Side-chain edits in a minibinder against a DNA polymerase V subunit

The target is the autoproteolytic subunit of bacterial translesion error-prone DNA polymerase V.

Target sequence: MIPAGIGRVPAGFPSPSQDYSDTKIDLTQMLIRDELSTFIVRVSGDSMEGAGIYDGDELIVDRSINPRDGHVVVAVVDGEMTVKRLRMTSSGVVLQAENAEYPDVEVAELSDLMVWGVATTCLHHL

Starting binder: SLEERAAAVLARAEREGVPEPSSDGMRVTPVAAFLGNRVADPELAAEKRRRFAENLDGFSPEIRDLYLEFFDLNVRIAQQ

Here is the predicted structure of the unmutated complex.
């Protein structure tokens, strides 16, 4: 029995063997869904190191994505932009740092929180 | 040239246009600043302009206007 239709759908970058007939990779097409709603956000600080996001990294952030539980988001808290993991529970919404040295920020409802955009990609410069 | 004006407007927007820095000095730049608008058709350009402007509401009015001027200059470049 041969599975129908799809050999493998790659996570992230395409496999060279699956895309060999067209040798060019367009990183803009892979990473930028909607250029009009997308921003590069340069991260400062260490509160997200548990997620692999380090000081000086750049995030691709899309303002058109509806924020959901588990997304890394840029949110406005106390008039300042910050990067956190969004957690949504039945009892409220938590902005969670990915560093044990930082406390969570709790809000009562998602509507009380300004999620500025959803981060989709972290570009870590070696 | 229009290209030189667009570059100058962008440089000013990037130099002056941060949302007030986070406690950590975060920077925010629209991707459109790197990818230029390639649409010459006025009706389509106007629709894209409206969508772009809707996404700039975190910036001061002055900086938003600079990014919109950059957008408009790139439309004019595409129409040449």
């Amino acid at each position: 029995m041969i599975p129908a239709g799809i050999g493998r759908v790659p996570a992230g970058f395409p496999s060279p063997s699956q895309d060999y007939s067209d040798t060019k990779i367009d990183l803009t097409q892979m990473l930028i869904r909607d250029e009009l709603s997308t921003f590069i956000v340069r991260v400062s600080g260490d509160s997200m190191e548990g997620a692999g996001i380090y000081d000086g990294d750049e995030l691709i952030v899309d303002r058109s994505i509806n924020p959901r539980d588990g997304h890394v988001v840029v949110a406005v808290v106390d008039g300042e932009m910050t990067v956190k993991r969004l957690r949504m529970t039945s009892s409220g919404v938590v902005l969670q740092a990915e560093n044990a040295e930082y406390p969570d920020v709790e809000v009562a409802e998602l509507s009380d929180l300004m999620v500025w955009g959803v981060a989709t990609t972290c570009l870590h410069h070696l | 040239s229009l290209e030189e004006r667009a570059a100058a407007v962008l440089a000013r927007a990037e130099r002056e246009g941060v949302p007030e820095p986070s406690s950590d000095g975060m920077r925010v730049t629209p991707v459109a600043a790197f990818l230029g608008n390639r649409v010459a058709d006025p009706e389509l350009a106007a629709e894209k302009r409206r969508r772009f402007a809707e996404n700039l509401d975190g910036f001061s009015p002055e900086i938003r206007d600079l990014y919109l001027e950059f957008f408009d200059l790139n439309v004019r470049i595409a129409q040449q």

All structures and binding changes here were computed by a predictive model, not measured.

The first mutant combined V31N and F71V. Binder V31, in helix 2, sat against target I32, E35, T38, F39 and I40 and shared a backbone hydrogen bond with T38; binder F71 had no lasting target contact. Modelled in the complex, this was seemingly a weaker binder than the start, and was dropped. The pose shifted, leaving N31 with target I40 and E58. An amide probably suits this largely nonpolar patch poorly, though F71V may have contributed.

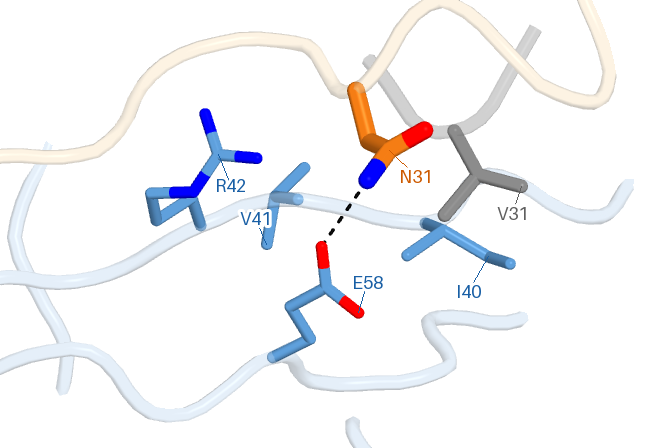
V31N near target I40, V41, R42 and E58, with the old binder overlaid on the new pose (old side chain gray, new orange, target blue). The close-ups each come from a single predicted structure, whose polar contacts are dashed; some don't hold up in repeat predictions, and the text doesn't count them.

Next came M26S and D57W, both in loops. M26 lay against target V41 and M81, and D57 formed a salt bridge with target R63. The mutant was predicted to be a far worse binder than the start, which stayed in place. It could not be placed reliably on the target, so the loss of a hydrophobic anchor and a charge pair is only a plausible explanation.

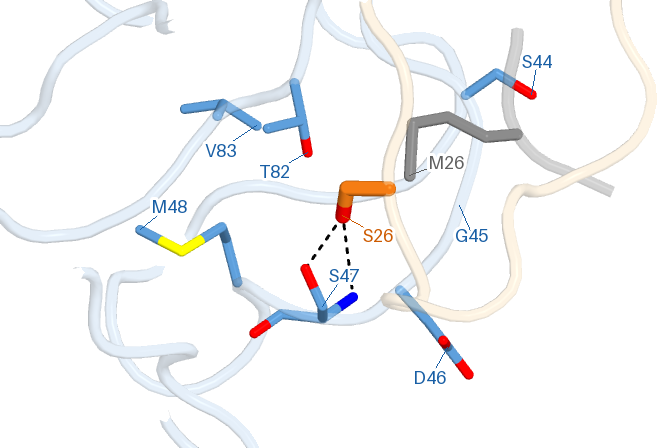
M26S near target S44, M48, T82 and V83, with the old binder overlaid.

F34I and N37I changed a helix 2 residue that grazed target I40 and a loop residue with no regular partner. With both introduced, the predicted verdict was improvement, making this the best design so far. I34 settled against target I40, and I37 against target E35. Either branched side chain may have helped by extending the contact surface around binder V31.

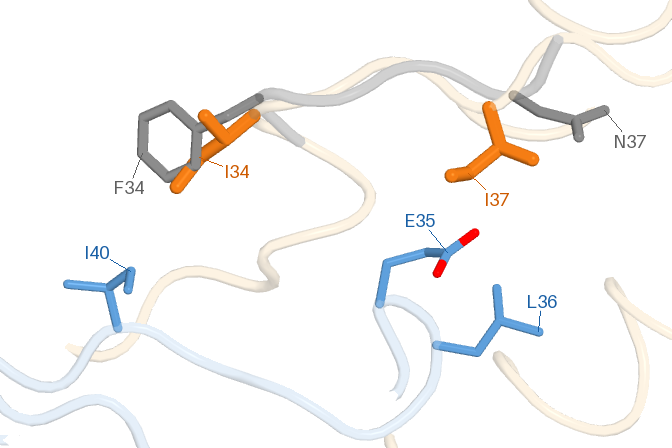
F34I and N37I with target E35, L36 and I40.

R27V and V31P followed. Binder R27, in the strand, paired its backbone with target R42, bringing two positive charges close, while V31 occupied the patch around target T38. Predicted affinity declined sharply, and neither edit was kept. V27 retained the pairing, but P31 touched only target I40. Proline has no backbone NH to donate, which probably cost the bond to T38, although R27V was not tested alone.

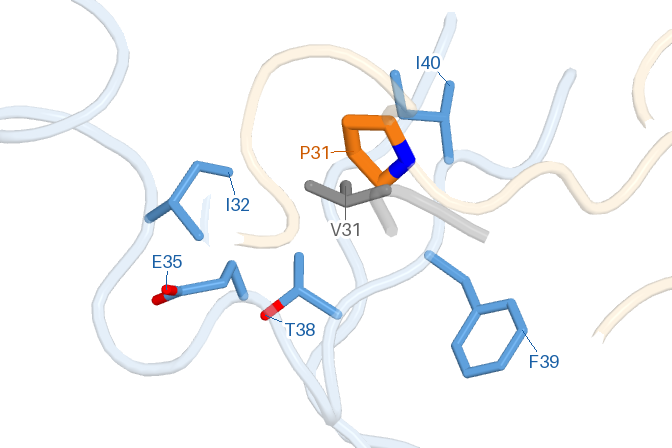
V31P with target I32, E35, T38, F39 and I40.

In helix 3, R51L replaced an arginine that bridged to target D34 and leaned on target L36, and F52I replaced a ring that skimmed the same leucine. In the model this looked a much weaker binder than the best design so far, and it was discarded. No dependable pose emerged. Losing the salt bridge, the ring or both might have loosened this helix's hold.

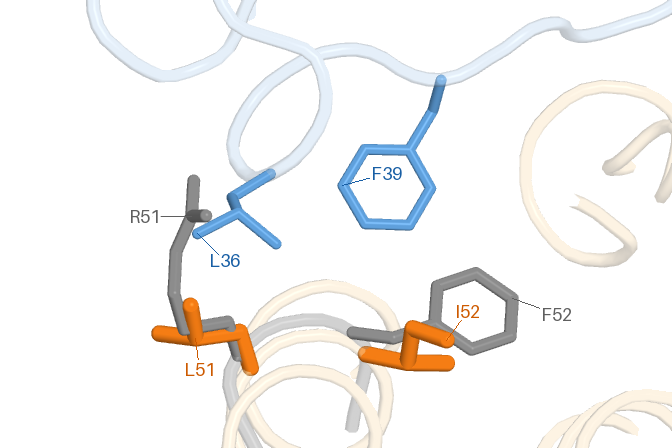
R51L and F52I near target L36 and F39, with the old binder overlaid.

M26N, V28Y and T29N altered the strand and the loop before it. M26 touched target V41 and M81, V28 touched target F39, V41 and W116, and T29 paired with the backbone of target I40. The prediction was a far worse binder, so the edits were left behind. The complex was too uncertain to read; added polarity at 26 or crowding at 28 could be responsible.

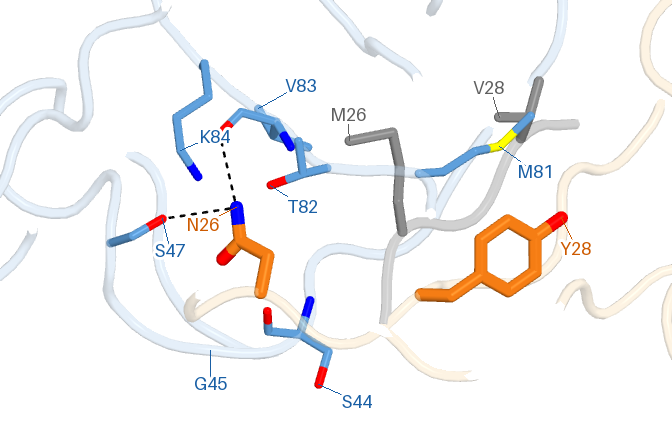
M26N and V28Y near target S44, M81, T82 and V83, with the old binder overlaid.

Another mutant carried N55L and F59V. N55, in helix 3, hydrogen-bonded to target L36 and R63 and touched S37 and F39; binder loop residue F59 also met F39. The computed verdict was impairment, and the pair was set aside. In a shifted pose, L55 kept only target F39 and V59 had no stable partner. The lost hydrogen bonds may explain this, though the smaller side chain at 59 could share the blame.

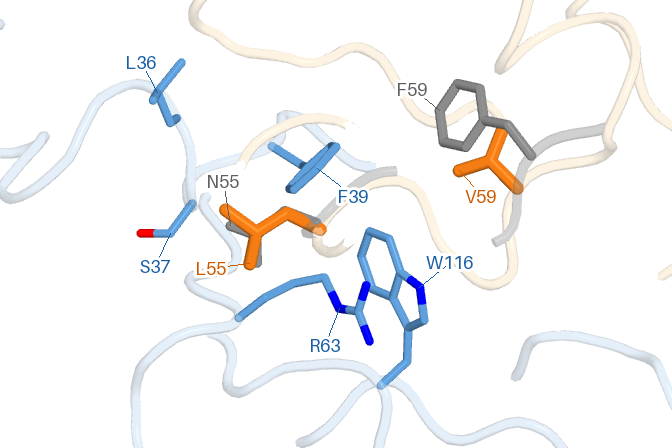
N55L and F59V with target L36, S37, F39, R63 and W116.

D24G, G36Q and E62R came together. Of the old residues, only D24 engaged the target, through a backbone hydrogen bond from its loop to S44. Predicted affinity improved, and all three were carried forward. G24 merely brushed the target and Q36 and R62 made no consistent contact, but binder S22 gained backbone bonds to target G79 and M81. Glycine's flexibility may have let the loop settle, though its effect was not isolated.

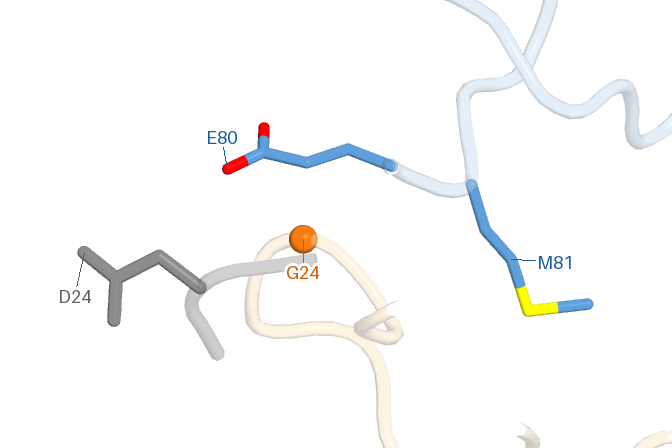
D24G with target E80 and M81.

F52Y and G58I changed two marginal contacts: F52 with target L36, and loop residue G58 with target R63 and W116. As modelled, the mutant was seemingly a stronger binder, and it became the best design so far. Y52 rested on target L36, and I58 on target M81 and W116, while binder V28 traded W116 for M81. Fuller coverage of these hydrophobic side chains probably helped, through either edit or both.

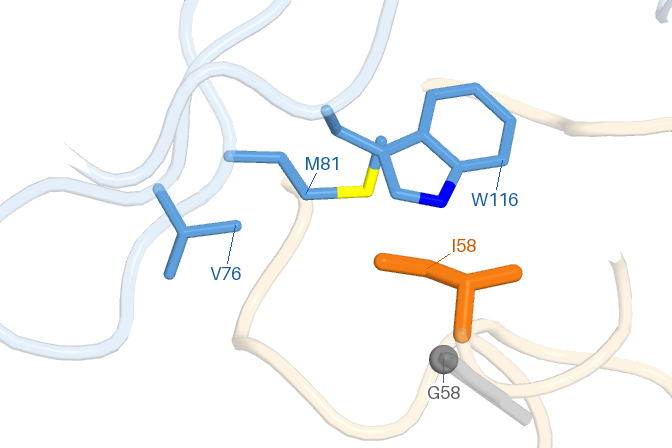
G58I with target V76, M81 and W116.

R27K and N55Q revisited the strand residue paired with target R42 and the asparagine beside target L36, S37, F39 and R63. This was predicted to be about as good a binder as the best design so far, and was not adopted. K27 kept the pairing and also lay along R42. Q55 lost the hydrogen bond to L36 but added one to R63, perhaps an even trade.

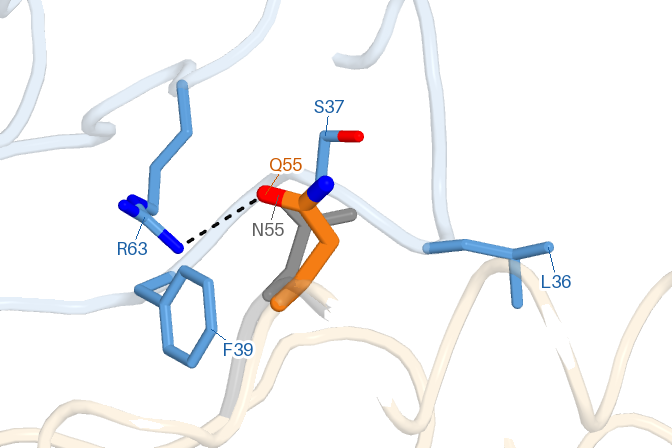
N55Q with target L36, S37, F39 and R63.

E54D and F59P replaced residues that by then only skirted target R63 and F39, respectively. With these edits the predicted verdict was essentially no change, so the design stayed as it was. D54 remained peripheral, and P59 reached target M81. Binder V28 and D57 gained contacts with target W116, while binder P19, P21 and S22 lost contacts, so the effects may have cancelled.

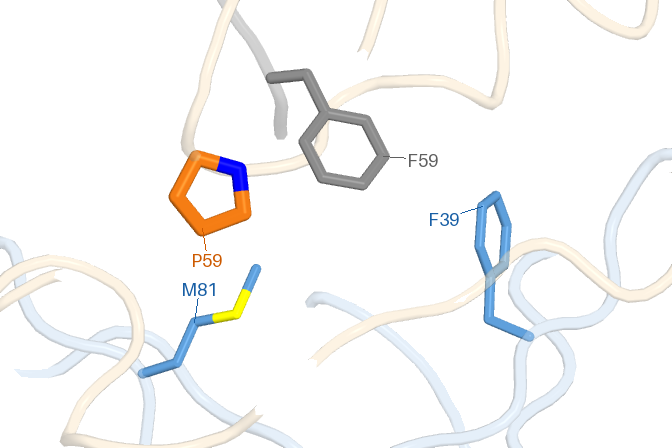
F59P with target F39 and M81.

M26S was then paired with L35Y. M26 now nestled among target V41, V43, M81 and V83, and L35, in helix 2, touched target T28. Computed affinity fell steeply, and the mutant was rejected. There was no trustworthy pose to inspect. Every mutant with a polar residue at 26 had fared badly, suggesting a need for hydrophobic bulk there, but each carried other edits too.

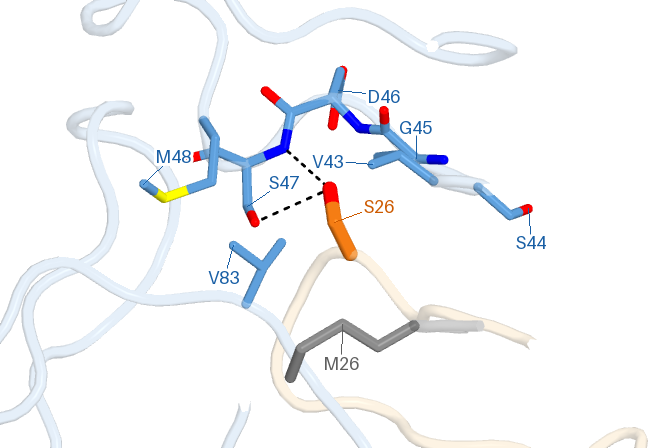
M26S near target V43, S44, M48 and V83, with the old binder overlaid.

R27M, Y52R and D57L changed the binder's partners for target R42, L36 and R63, respectively. Modelled with the target, this appeared a much weaker binder and went no further. M27 preserved the backbone pairing, but R52 hardly reached L36 and L57 made no salt bridge; binder N55 also lost its bond to R63. The losses at 52 and 57 seem the likelier causes.

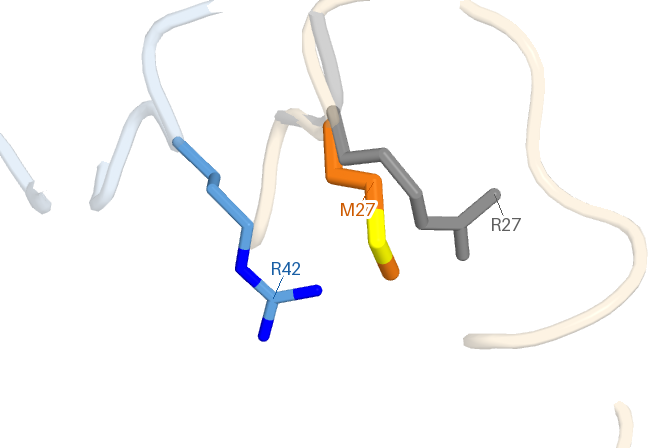
R27M with target R42.

R15E, N55S and F70H combined two helical positions lacking regular target contact with the asparagine that bonded to target L36 and R63. The mutant was expected to bind about as well as the best design so far, which was retained. E15 and H70 found no partners. S55 kept both hydrogen bonds and the contact with target F39, so a small polar residue apparently sufficed.

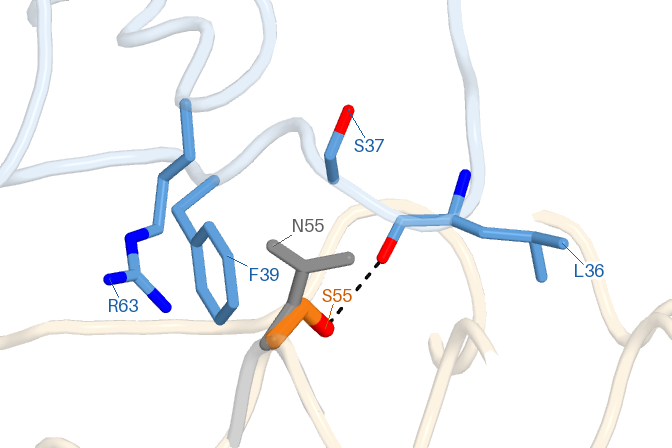
N55S with target L36, S37, F39 and R63.

T29R and V31I altered the residues whose backbones paired with target I40 and T38. The computed verdict was no real change, and neither was taken up. Both bonds survived, and I31 covered valine's patch except for target F39. Isoleucine, also nonpolar and beta-branched, presumably did much the same job, while position 29 contacted the target through its backbone either way.

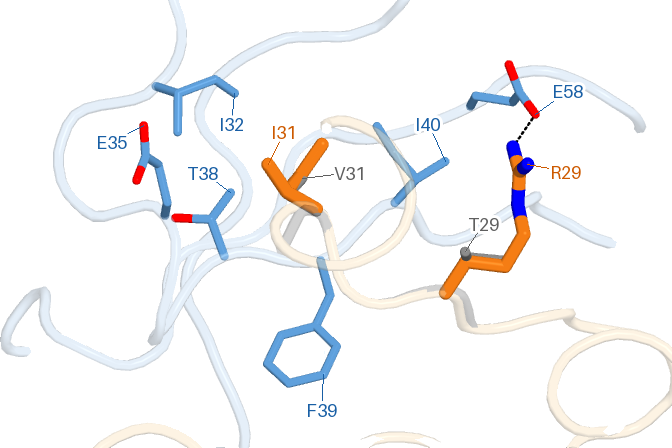
V31I and T29R with target I32, E35, T38, F39, I40 and E58.

I37R and N55D put charges where I37 had touched target E35 and N55 had bonded to target L36 and R63. Predicted affinity held about steady, and the edits were not kept. R37 formed a salt bridge with target E35 and D55 with target R63, but target L36 lost its hydrogen bond from position 55 and its contact with binder R51. Exposed salt bridges often gain little, since both charges must shed water.

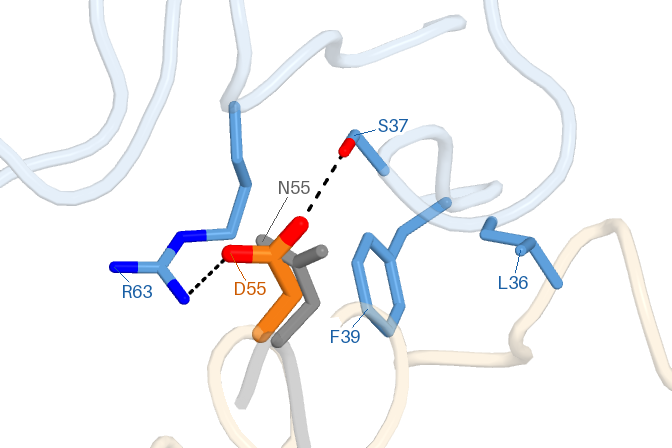
N55D with target L36, S37, F39 and R63.

The best design overall carried D24G, F34I, G36Q, N37I, F52Y, G58I and E62R. It was predicted to bind far better than the start, with a confidently modelled interface.

Final binder: SLEERAAAVLARAEREGVPEPSSGGMRVTPVAAILQIRVADPELAAEKRRRYAENLDIFSPRIRDLYLEFFDLNVRIAQQ

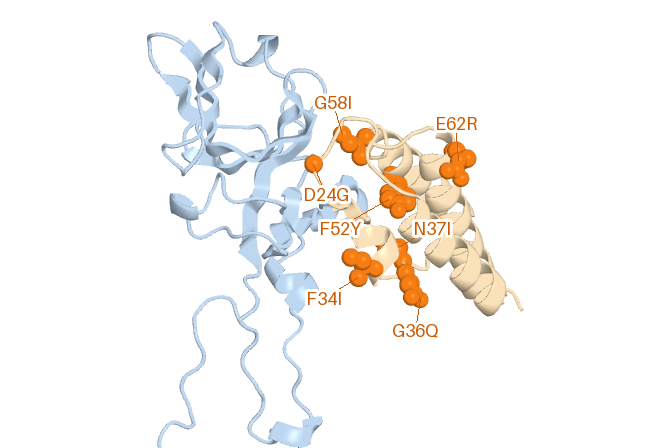
The final complex, with the target pale blue, the binder pale orange and side chains that differ from the start as orange spheres.

For this target, the predictions favor a binder that pairs its backbone at 27, 29 and 31 with target R42, I40 and T38, and at 22 with target G79 and M81, perhaps helped by glycine at 24. Around that pairing they favor nonpolar side chains: methionine at 26 among target V41, V43, M81 and V83, a compact valine at 28, valine or isoleucine at 31, and isoleucines at 34 and 58 to cover target I40, M81 and W116. Position 37 can meet target E35 with isoleucine or arginine.

Along helix 3 and the following loop, they favor arginine at 51 for target D34, an aromatic ring at 52 for target L36, a hydrogen-bonding residue at 55 and aspartate at 57 for target R63. They argue against polar residues at 26, asparagine or proline at 31, and hydrophobic replacements at 51, 55 or 57. Because edits always came in groups, each of these preferences remains an inference.